The target is a DUF2132 domain-containing protein.

Target sequence: MHHDPLHGVKLAEILTLLEKTLGWKTMGETLNINCFINHPRLKSSLTFLRKTPWARTKVEILYLKTFHAHHPATKKLVRNLIEQKKNNTPQKAPEADTFNWPNLKNK

Starting antibody Fv, with heavy and light chains each numbered sequentially: VH: QVQLVQSGAEVKKPGASVKVSCKASGYDFIYTLMHWVRQAPGQRLEWMGDIVVITGSAGYNQKFKGRVTITRDTSASTAYMELSSLRSEDTAVYYCARLKNFVLASWGQGTLVTVSS VL: DIVMTQSPLSLPVTPGEPASISCRSRQSLQEDDGIIKLAWYLQKPGQSPQLLIYKASDRASGVPDRFSGSGSGTDFTLKISRVEAEDVGVYYCFQYASPPLTFGGGTKLEIK

Structure prediction before any mutation:
């Protein structure tokens, strides 16, 4: 039973409202998301968020706290998203690549 | 050049209501929150509540439970705070303040409301 | 409610000398994001409050660098390196970590 402020809301709408309200710099500093700080653009930021669940969850939490702070479902939704973020945040960045020797048989 | 211009001072009797207005200019009114803070003579600042301007959703300090109503008119770039069932203890200067960077960055000039018999 | 306690209540200062104001919160003001939700305001006589410091240590636009904030957890300090006559007024700390938002009791800075 999900009558919540996230239902039916497109990620592009969330990002547009947040950007108009807080600006890219404030978003990037608050969320610790570099693509909002370094040459931010709507299209590239959407692409990043669609591929990056932990970052998308941070954005959804900020949206709820910014625009739906007084909605009765918000506290529970934020708590659930925090739990989801903990499960989806990579505990290990992709390891620094070890040097890979060229495959001598492949040409 | 953000400006928050509040309505003028008011004198009220106990039991009446007062509605203070706060007209905003110099920024995009709908993409922020407006807060209301009061200060009784010689006392600290006291937060009353806020409104999410784009949605119209308001939240209140429980101390004022049921006596305060915060609204806005987006076409007039104006926020309102109404305090009902006035008591002498409600004598205070009432401020609107705009949220920026999660803090109350710009303040109106204040509206003195005097409640006396 | 997060109680905010300031000291001293009154602070007479000779012009050109430093001043220091303490603020203590009943609860930590540090959020999961690592951001400290503590601000300082100055209310000059007859005026609205004006923002000096936010995030415990970040100066607001136009605030002179003689004002600095520090602290973490529950213990915060505002310092003025050289007090000027225009600095007279009441200083308030303010927490924006948890509703209801709350202010300290104020510290009146005055020239002696």

All structures and binding effects described here come from computation rather than experiment.

## Heavy p.Ala58Tyr/p.Phe102Asp

The first mutant alters heavy Ala58 in CDR-H2, which grazes target His70, and heavy Phe102 in CDR-H3, which rests against target Leu22, Thr30 and Leu62. It ranks far below the starting design, which remains the reference. No reliable binding pose emerges. Placing a carboxylate among leucines is probably costly, although the tyrosine may contribute to the loss.

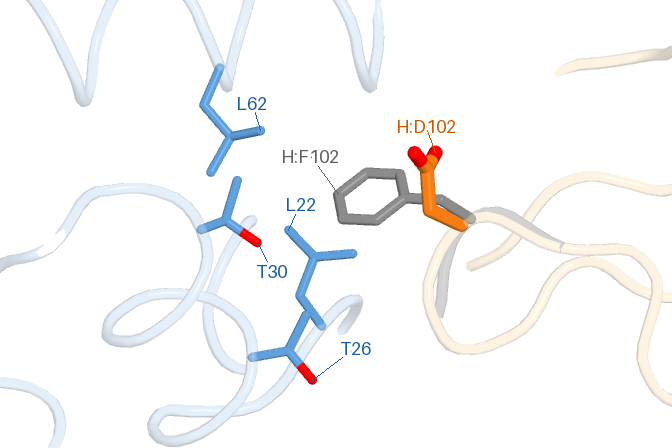
Heavy p.Phe102Asp is overlaid on the earlier design's pose, with the old side chain in gray, the new one in orange, and target Leu22, Thr26, Thr30 and Leu62 in blue. Throughout, dashed lines are the polar contacts of just the one model drawn; only those that persist from model to model count as bonds in the text.

## Heavy p.Ser57Lys/p.Phe102Tyr

Heavy Ser57, in CDR-H2 at the fringe of target His70, becomes lysine, while heavy Phe102 gains a hydroxyl at its largely nonpolar contact site. The mutant underperforms the reference in silico by a wide margin. Its pose is too uncertain for contacts to be assigned. The site may disfavor a larger, more polar ring, but that effect cannot be separated from the added charge.

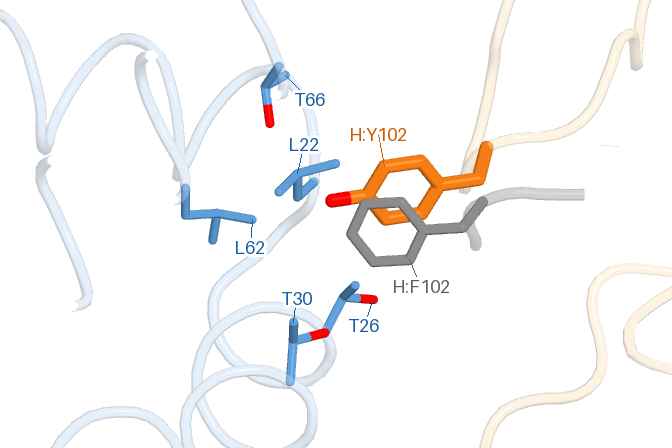
Heavy p.Phe102Tyr is shown with target Leu22, Thr26, Thr30, Leu62 and Thr66.

## Heavy p.Ser57Thr/light p.Asp32Trp

Threonine replaces heavy Ser57 near target His70, and tryptophan replaces light Asp32, a CDR-L1 residue with no persistent target contact. This mutant ranks higher and becomes the reference, carrying both mutations forward.

Light Trp32 lies against target Leu31, Lys58, Ile61, Leu62, Lys65 and Ile82, where aliphatic side chains and lysine methylene groups suit a broad indole ring. The pose shifts, bringing heavy Trp47 and light Pro99 against target His70. Because heavy Thr57 makes no lasting contact, the tryptophan is the likelier source of the gain, although neither mutation is tested alone.

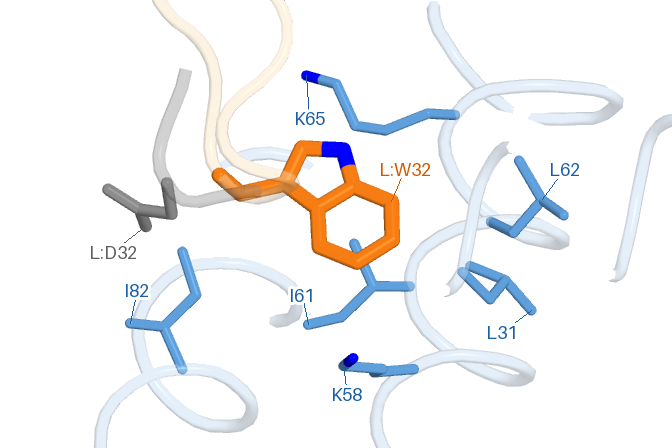
Light p.Asp32Trp is shown with target Leu31, Lys58, Ile61, Leu62, Lys65 and Ile82, with the old binder overlaid on the new pose.

## Heavy p.Phe102Leu

Heavy Phe102, which now contacts target Leu22, Thr26, Thr30 and Leu62, becomes leucine. The mutant outperforms the reference in silico and takes its place. Heavy Leu102 retains the contacts with target Leu22, Thr30 and Leu62. Light Lys55 in CDR-L2 recovers a salt bridge to target Glu29 seen in the starting design, while heavy Trp47 leaves target His70. A smaller side chain that remains hydrophobic appears to fit this patch better than an aromatic ring.

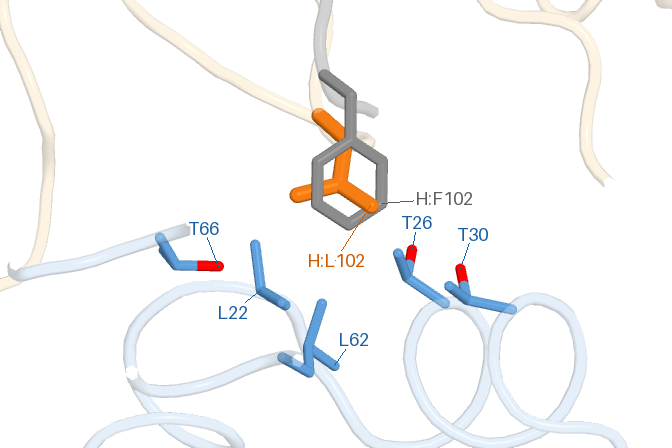
Heavy p.Phe102Leu is shown among target Leu22, Thr26, Thr30, Leu62 and Thr66.

## Heavy p.Val52Ile

Heavy Val52 in CDR-H2 sits against target Phe67, and isoleucine extends it by one carbon. The mutant ranks lower and is set aside. Heavy Ile52 still meets the same ring, so the contacts do not explain the decline; the space may simply be better matched to valine.

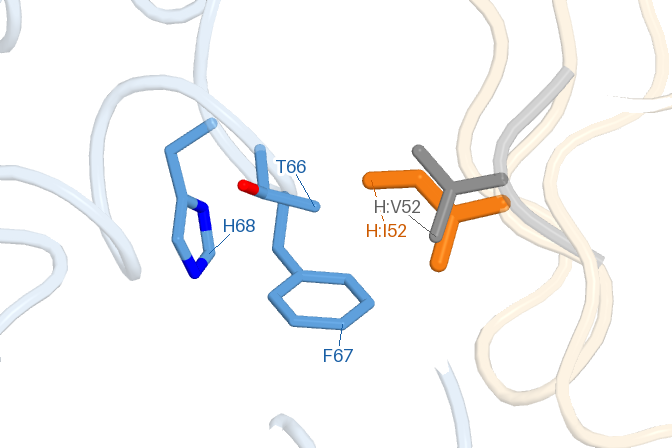
Heavy p.Val52Ile appears beside target Thr66, Phe67 and His68.

## Heavy p.Leu33Asn

This mutation puts a polar amide in place of heavy Leu33, a CDR-H1 residue touching target Thr66. The mutant ranks about level with the reference, which is retained. Heavy Asn33 hydrogen-bonds to the backbone of target Thr66, and backbone hydrogen bonds link heavy Tyr31 to target Thr21 and heavy Gly59 to target His70. Heavy Ile54 moves from target Leu17 to Phe67. The new polar interactions may roughly compensate for lost hydrophobic packing.

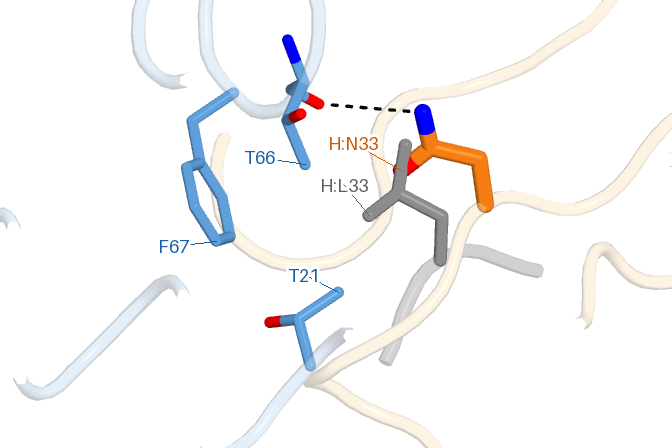
Heavy p.Leu33Asn is shown with target Thr21, Thr66 and Phe67.

## Heavy p.Thr55Gly/p.Gly59Ala

Both mutations lie in CDR-H2, where heavy Thr55 has no regular target partner and heavy Gly59 only brushes target His70. The pair underperforms in silico and is not kept. Heavy Ala59 presses against target His70, but the hydrogen bond from heavy Asp50 to that histidine disappears. The added methyl may disturb this bond, or the new glycine may loosen the loop.

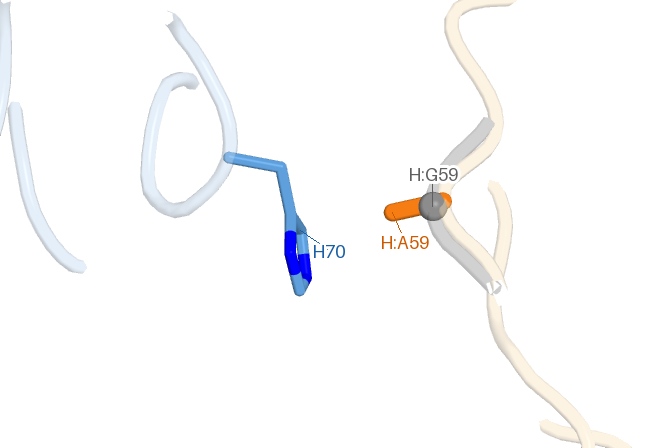
Heavy p.Gly59Ala appears next to target His70.

## Heavy p.Tyr31Ala/p.Asn101Arg

Alanine replaces heavy Tyr31 in CDR-H1, which lies along target Leu17 and Lys20, and arginine replaces heavy Asn101 in CDR-H3, which hydrogen-bonds to target Thr26. The mutant ranks lower, leaving the reference unchanged. Heavy Ala31 scarcely reaches target Lys20 and Thr21, and heavy Arg101 only skims target Thr26. Heavy Trp47 regains target His70, but the bridge between light Lys55 and target Glu29 is lost. Removal of the aromatic surface is a plausible cause, though the arginine may also matter.

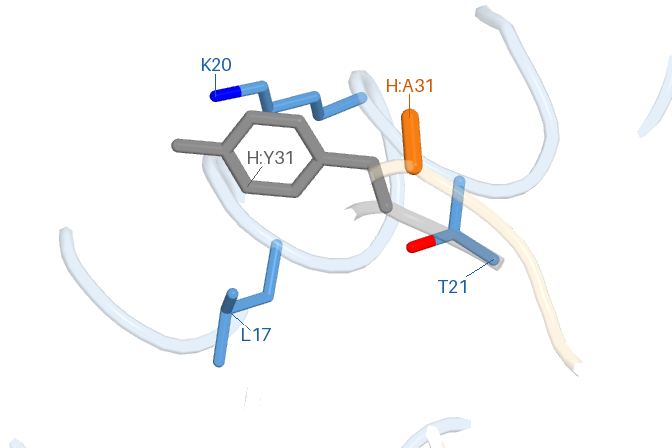
Heavy p.Tyr31Ala is shown with target Leu17, Lys20 and Thr21.

## Heavy p.Val52Tyr/light p.Ile35Ser

Heavy Val52, next to target Phe67, grows to tyrosine, while light Ile35, which meets target Thr30 from CDR-L1, shrinks to serine. The combination ranks far lower and is discarded. Heavy Tyr52 still touches target Phe67, but light Ser35 has no stable contact. Heavy Ile54 loses target Leu17 and light Lys55 loses target Glu29, although heavy Trp47 gains target His70. Crowding at heavy position 52 would agree with the isoleucine result, but the serine's share is unresolved.

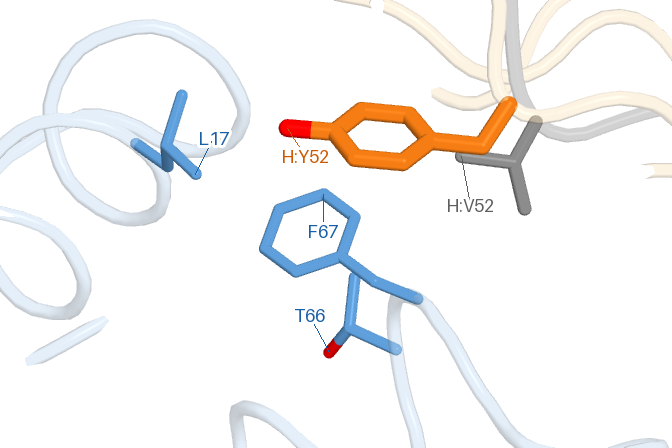
Heavy p.Val52Tyr is shown near target Leu17, Thr66 and Phe67.

## Light p.Glu31Asp/p.Pro99Leu

Light Glu31 in CDR-L1, which forms a salt bridge with target Lys65, is shortened to aspartate. Light Pro99 in CDR-L3, without a consistent contact in the current reference, becomes leucine. The mutant outperforms in silico, and both mutations enter the reference.

Light Asp31 preserves the salt bridge, light Leu99 reaches target Ala69 and His70, and heavy Trp47 in the framework returns to that histidine. Fuller nonpolar packing around this target loop probably helps, although the shorter acid could contribute too.

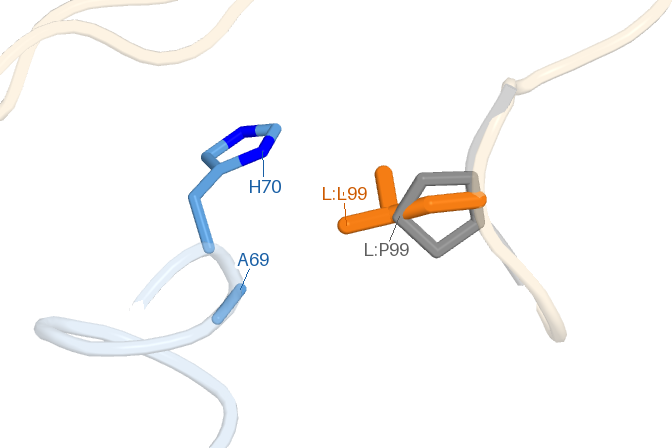
Light p.Pro99Leu appears beside target Ala69 and His70.

## Light p.Ile35Thr

Threonine substitutes for light Ile35, which rests on target Thr30. The ranking is essentially unchanged, and the reference keeps isoleucine. Light Thr35 makes only glancing contact with target Thr30, suggesting that close packing here adds little, at least when a beta-branched side chain remains.

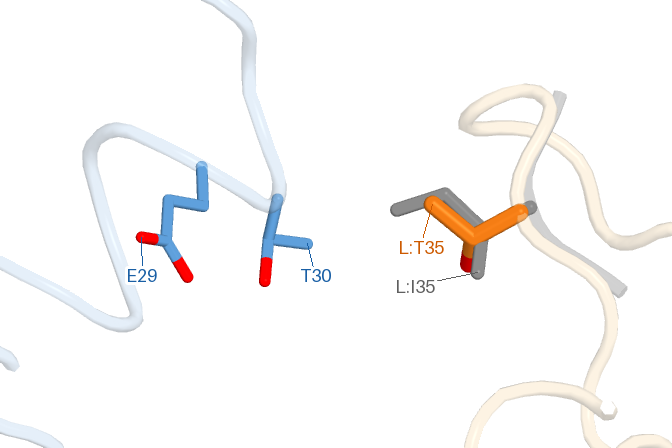
Light p.Ile35Thr is shown with target Glu29 and Thr30.

## Heavy p.Tyr31Thr/p.Gly59Arg

Heavy Tyr31, the partner of target Leu17 and Lys20, becomes threonine, and heavy Gly59, at the edge of target His70, becomes arginine. This mutant underperforms severely in silico and is dropped. It yields no dependable pose from which to read contacts. Both positions also change in earlier lower-ranking pairs, consistent with a need for the aromatic ring, a lack of room near the histidine, or both.

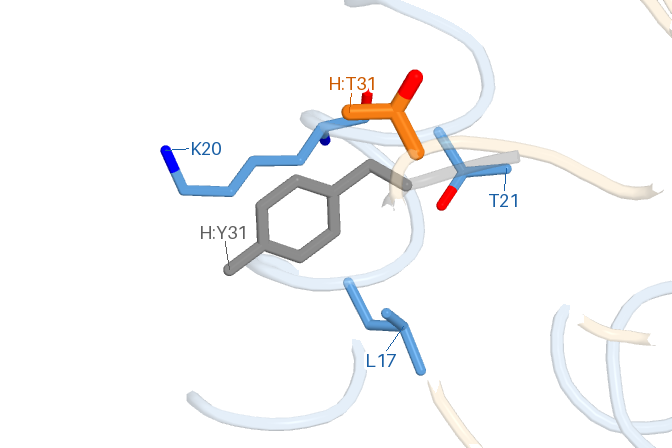
Heavy p.Tyr31Thr is overlaid on the earlier design's pose, alongside target Leu17, Lys20 and Thr21.

## Heavy p.Asn101Glu

Heavy Asn101, hydrogen-bonded to target Thr26, is exchanged for a longer, acidic side chain. The mutant performs comparably in silico and is not adopted. Heavy Glu101 only grazes target Thr26, so the hydrogen bond appears dispensable. Its loss alone is therefore unlikely to explain the earlier decline with heavy p.Tyr31Ala/p.Asn101Arg.

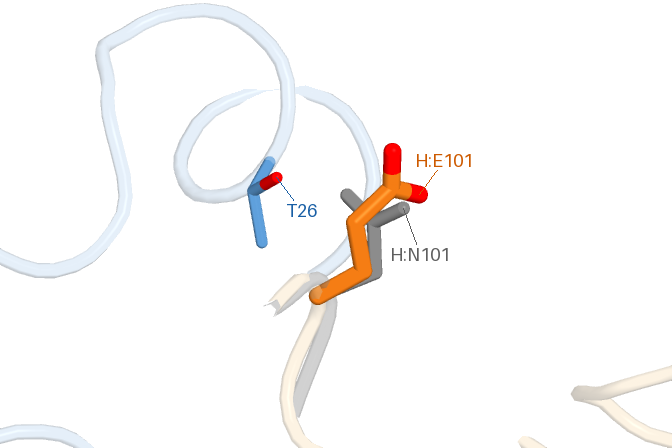
Heavy p.Asn101Glu appears next to target Thr26.

## Heavy p.Leu102Tyr/light p.Ile35Glu

Tyrosine replaces heavy Leu102 against target Leu22, Thr30 and Leu62, and glutamate replaces light Ile35 against target Thr30. The mutant ranks far below the reference, which stands. In a shifted pose, heavy Tyr102 keeps the leucine contacts and hydrogen-bonds to target Thr66, but neither new residue holds target Thr30, and heavy Leu33 loses target Thr66. The bulky phenol may displace the binder, and the glutamate may be unfavorable near target Glu29.

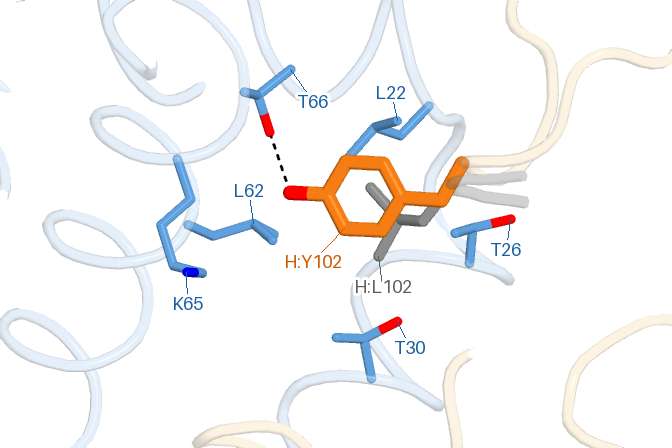
Heavy p.Leu102Tyr is shown among target Leu22, Thr26, Thr30, Leu62, Lys65 and Thr66.

## Heavy p.Leu33Arg

Heavy Leu33, now touching target Thr66 and Phe67, becomes arginine. The mutant underperforms in silico, so leucine stays. Heavy Arg33 hydrogen-bonds to the backbone of target Lys65, and its neighbors rearrange. Heavy Tyr31, Asp50 and Ile54 gain packing against target Thr21, His70 and Phe67, respectively, while heavy Trp47, Ile54 and Leu102 lose target His70, Leu17 and Leu62. Since asparagine is tolerated here, length or positive charge is a likelier problem than polarity itself.

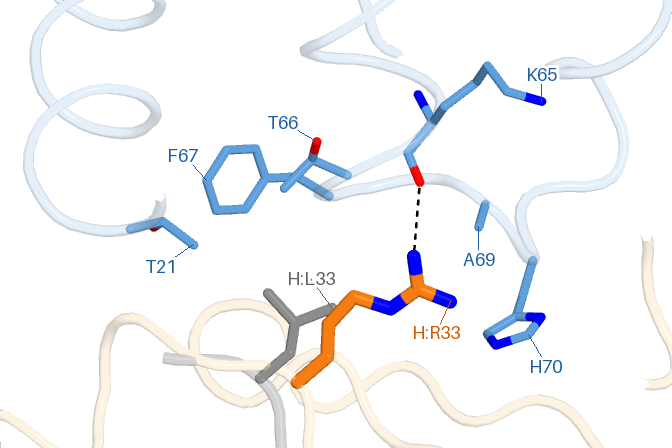
Heavy p.Leu33Arg is shown with target Thr21, Lys65, Thr66, Phe67, Ala69 and His70.

## Light p.Asp33Gly/p.Leu99Val

Light Asp33 in CDR-L1, which contacts target Thr30, becomes glycine, and light Leu99, which spans target Ala69 and His70, becomes valine. The pair ranks much lower and is not carried forward. Light Gly33 makes no sustained contact, light Val99 reaches only target His70, and light Trp32 trades target Leu62 for Ile82. Reduced packing and greater flexibility beside the tryptophan could both contribute.

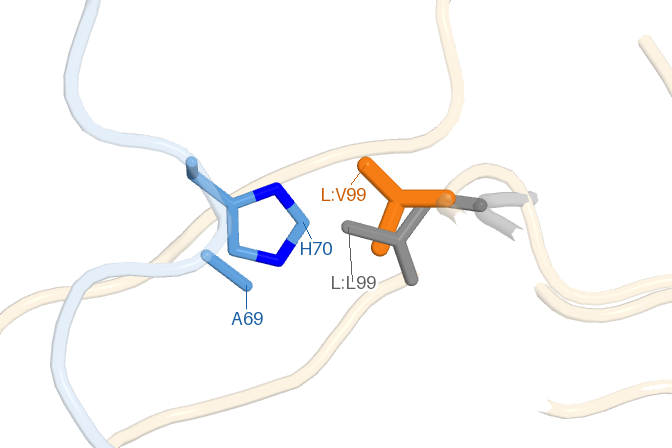
Light p.Leu99Val appears beside target Ala69 and His70.

## Final design and target preferences

The best design combines heavy p.Ser57Thr/p.Phe102Leu with light p.Glu31Asp/p.Asp32Trp/p.Pro99Leu. It ranks far higher than the starting design, and its interface is predicted with confidence.

Final sequence: VH: QVQLVQSGAEVKKPGASVKVSCKASGYDFIYTLMHWVRQAPGQRLEWMGDIVVITGTAGYNQKFKGRVTITRDTSASTAYMELSSLRSEDTAVYYCARLKNLVLASWGQGTLVTVSS VL: DIVMTQSPLSLPVTPGEPASISCRSRQSLQDWDGIIKLAWYLQKPGQSPQLLIYKASDRASGVPDRFSGSGSGTDFTLKISRVEAEDVGVYYCFQYASLPLTFGGGTKLEIK

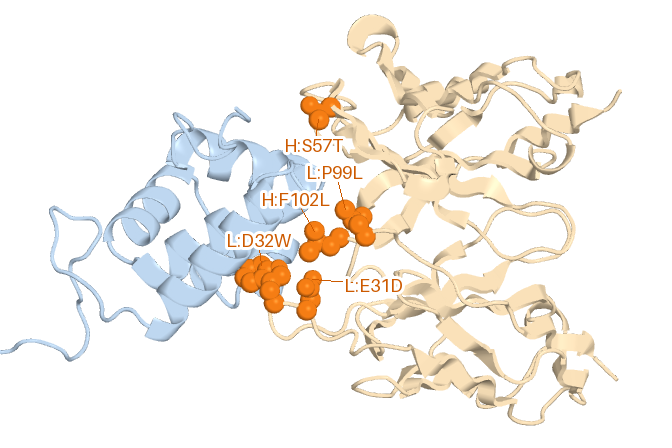
The whole final complex is shown with the target in pale blue, the binder in pale orange, and side chains that differ from the start as orange spheres.

The predictions favor hydrophobic side chains sized to the target's helical surface: tryptophan at light 32 against target Leu31, Ile61, Leu62 and nearby lysines, leucine at heavy 102 against target Leu22, Thr30 and Leu62, and compact valine at heavy 52 against target Phe67. At the target loop containing Ala69 and His70, they favor leucine at light 99, supported by heavy Trp47 and a hydrogen bond from heavy Asp50. Of the retained mutations, only heavy p.Phe102Leu has an individually isolated benefit.

Around this core, the favored design keeps heavy Tyr31 and Ile54 on target Leu17, with salt bridges from light Asp31 to target Lys65 and from light Lys55 to target Glu29. Asparagine at heavy 33, glutamate at heavy 101 and threonine at light 35 are tolerated without predicted gain. The predictions argue against enlarging heavy 52 or placing arginine at heavy 33. On the weaker evidence of paired mutations, they also disfavor aspartate or tyrosine at heavy 102, removing the ring at heavy 31, adding bulk at heavy 59, serine or glutamate at light 35, and trimming light 33 and 99.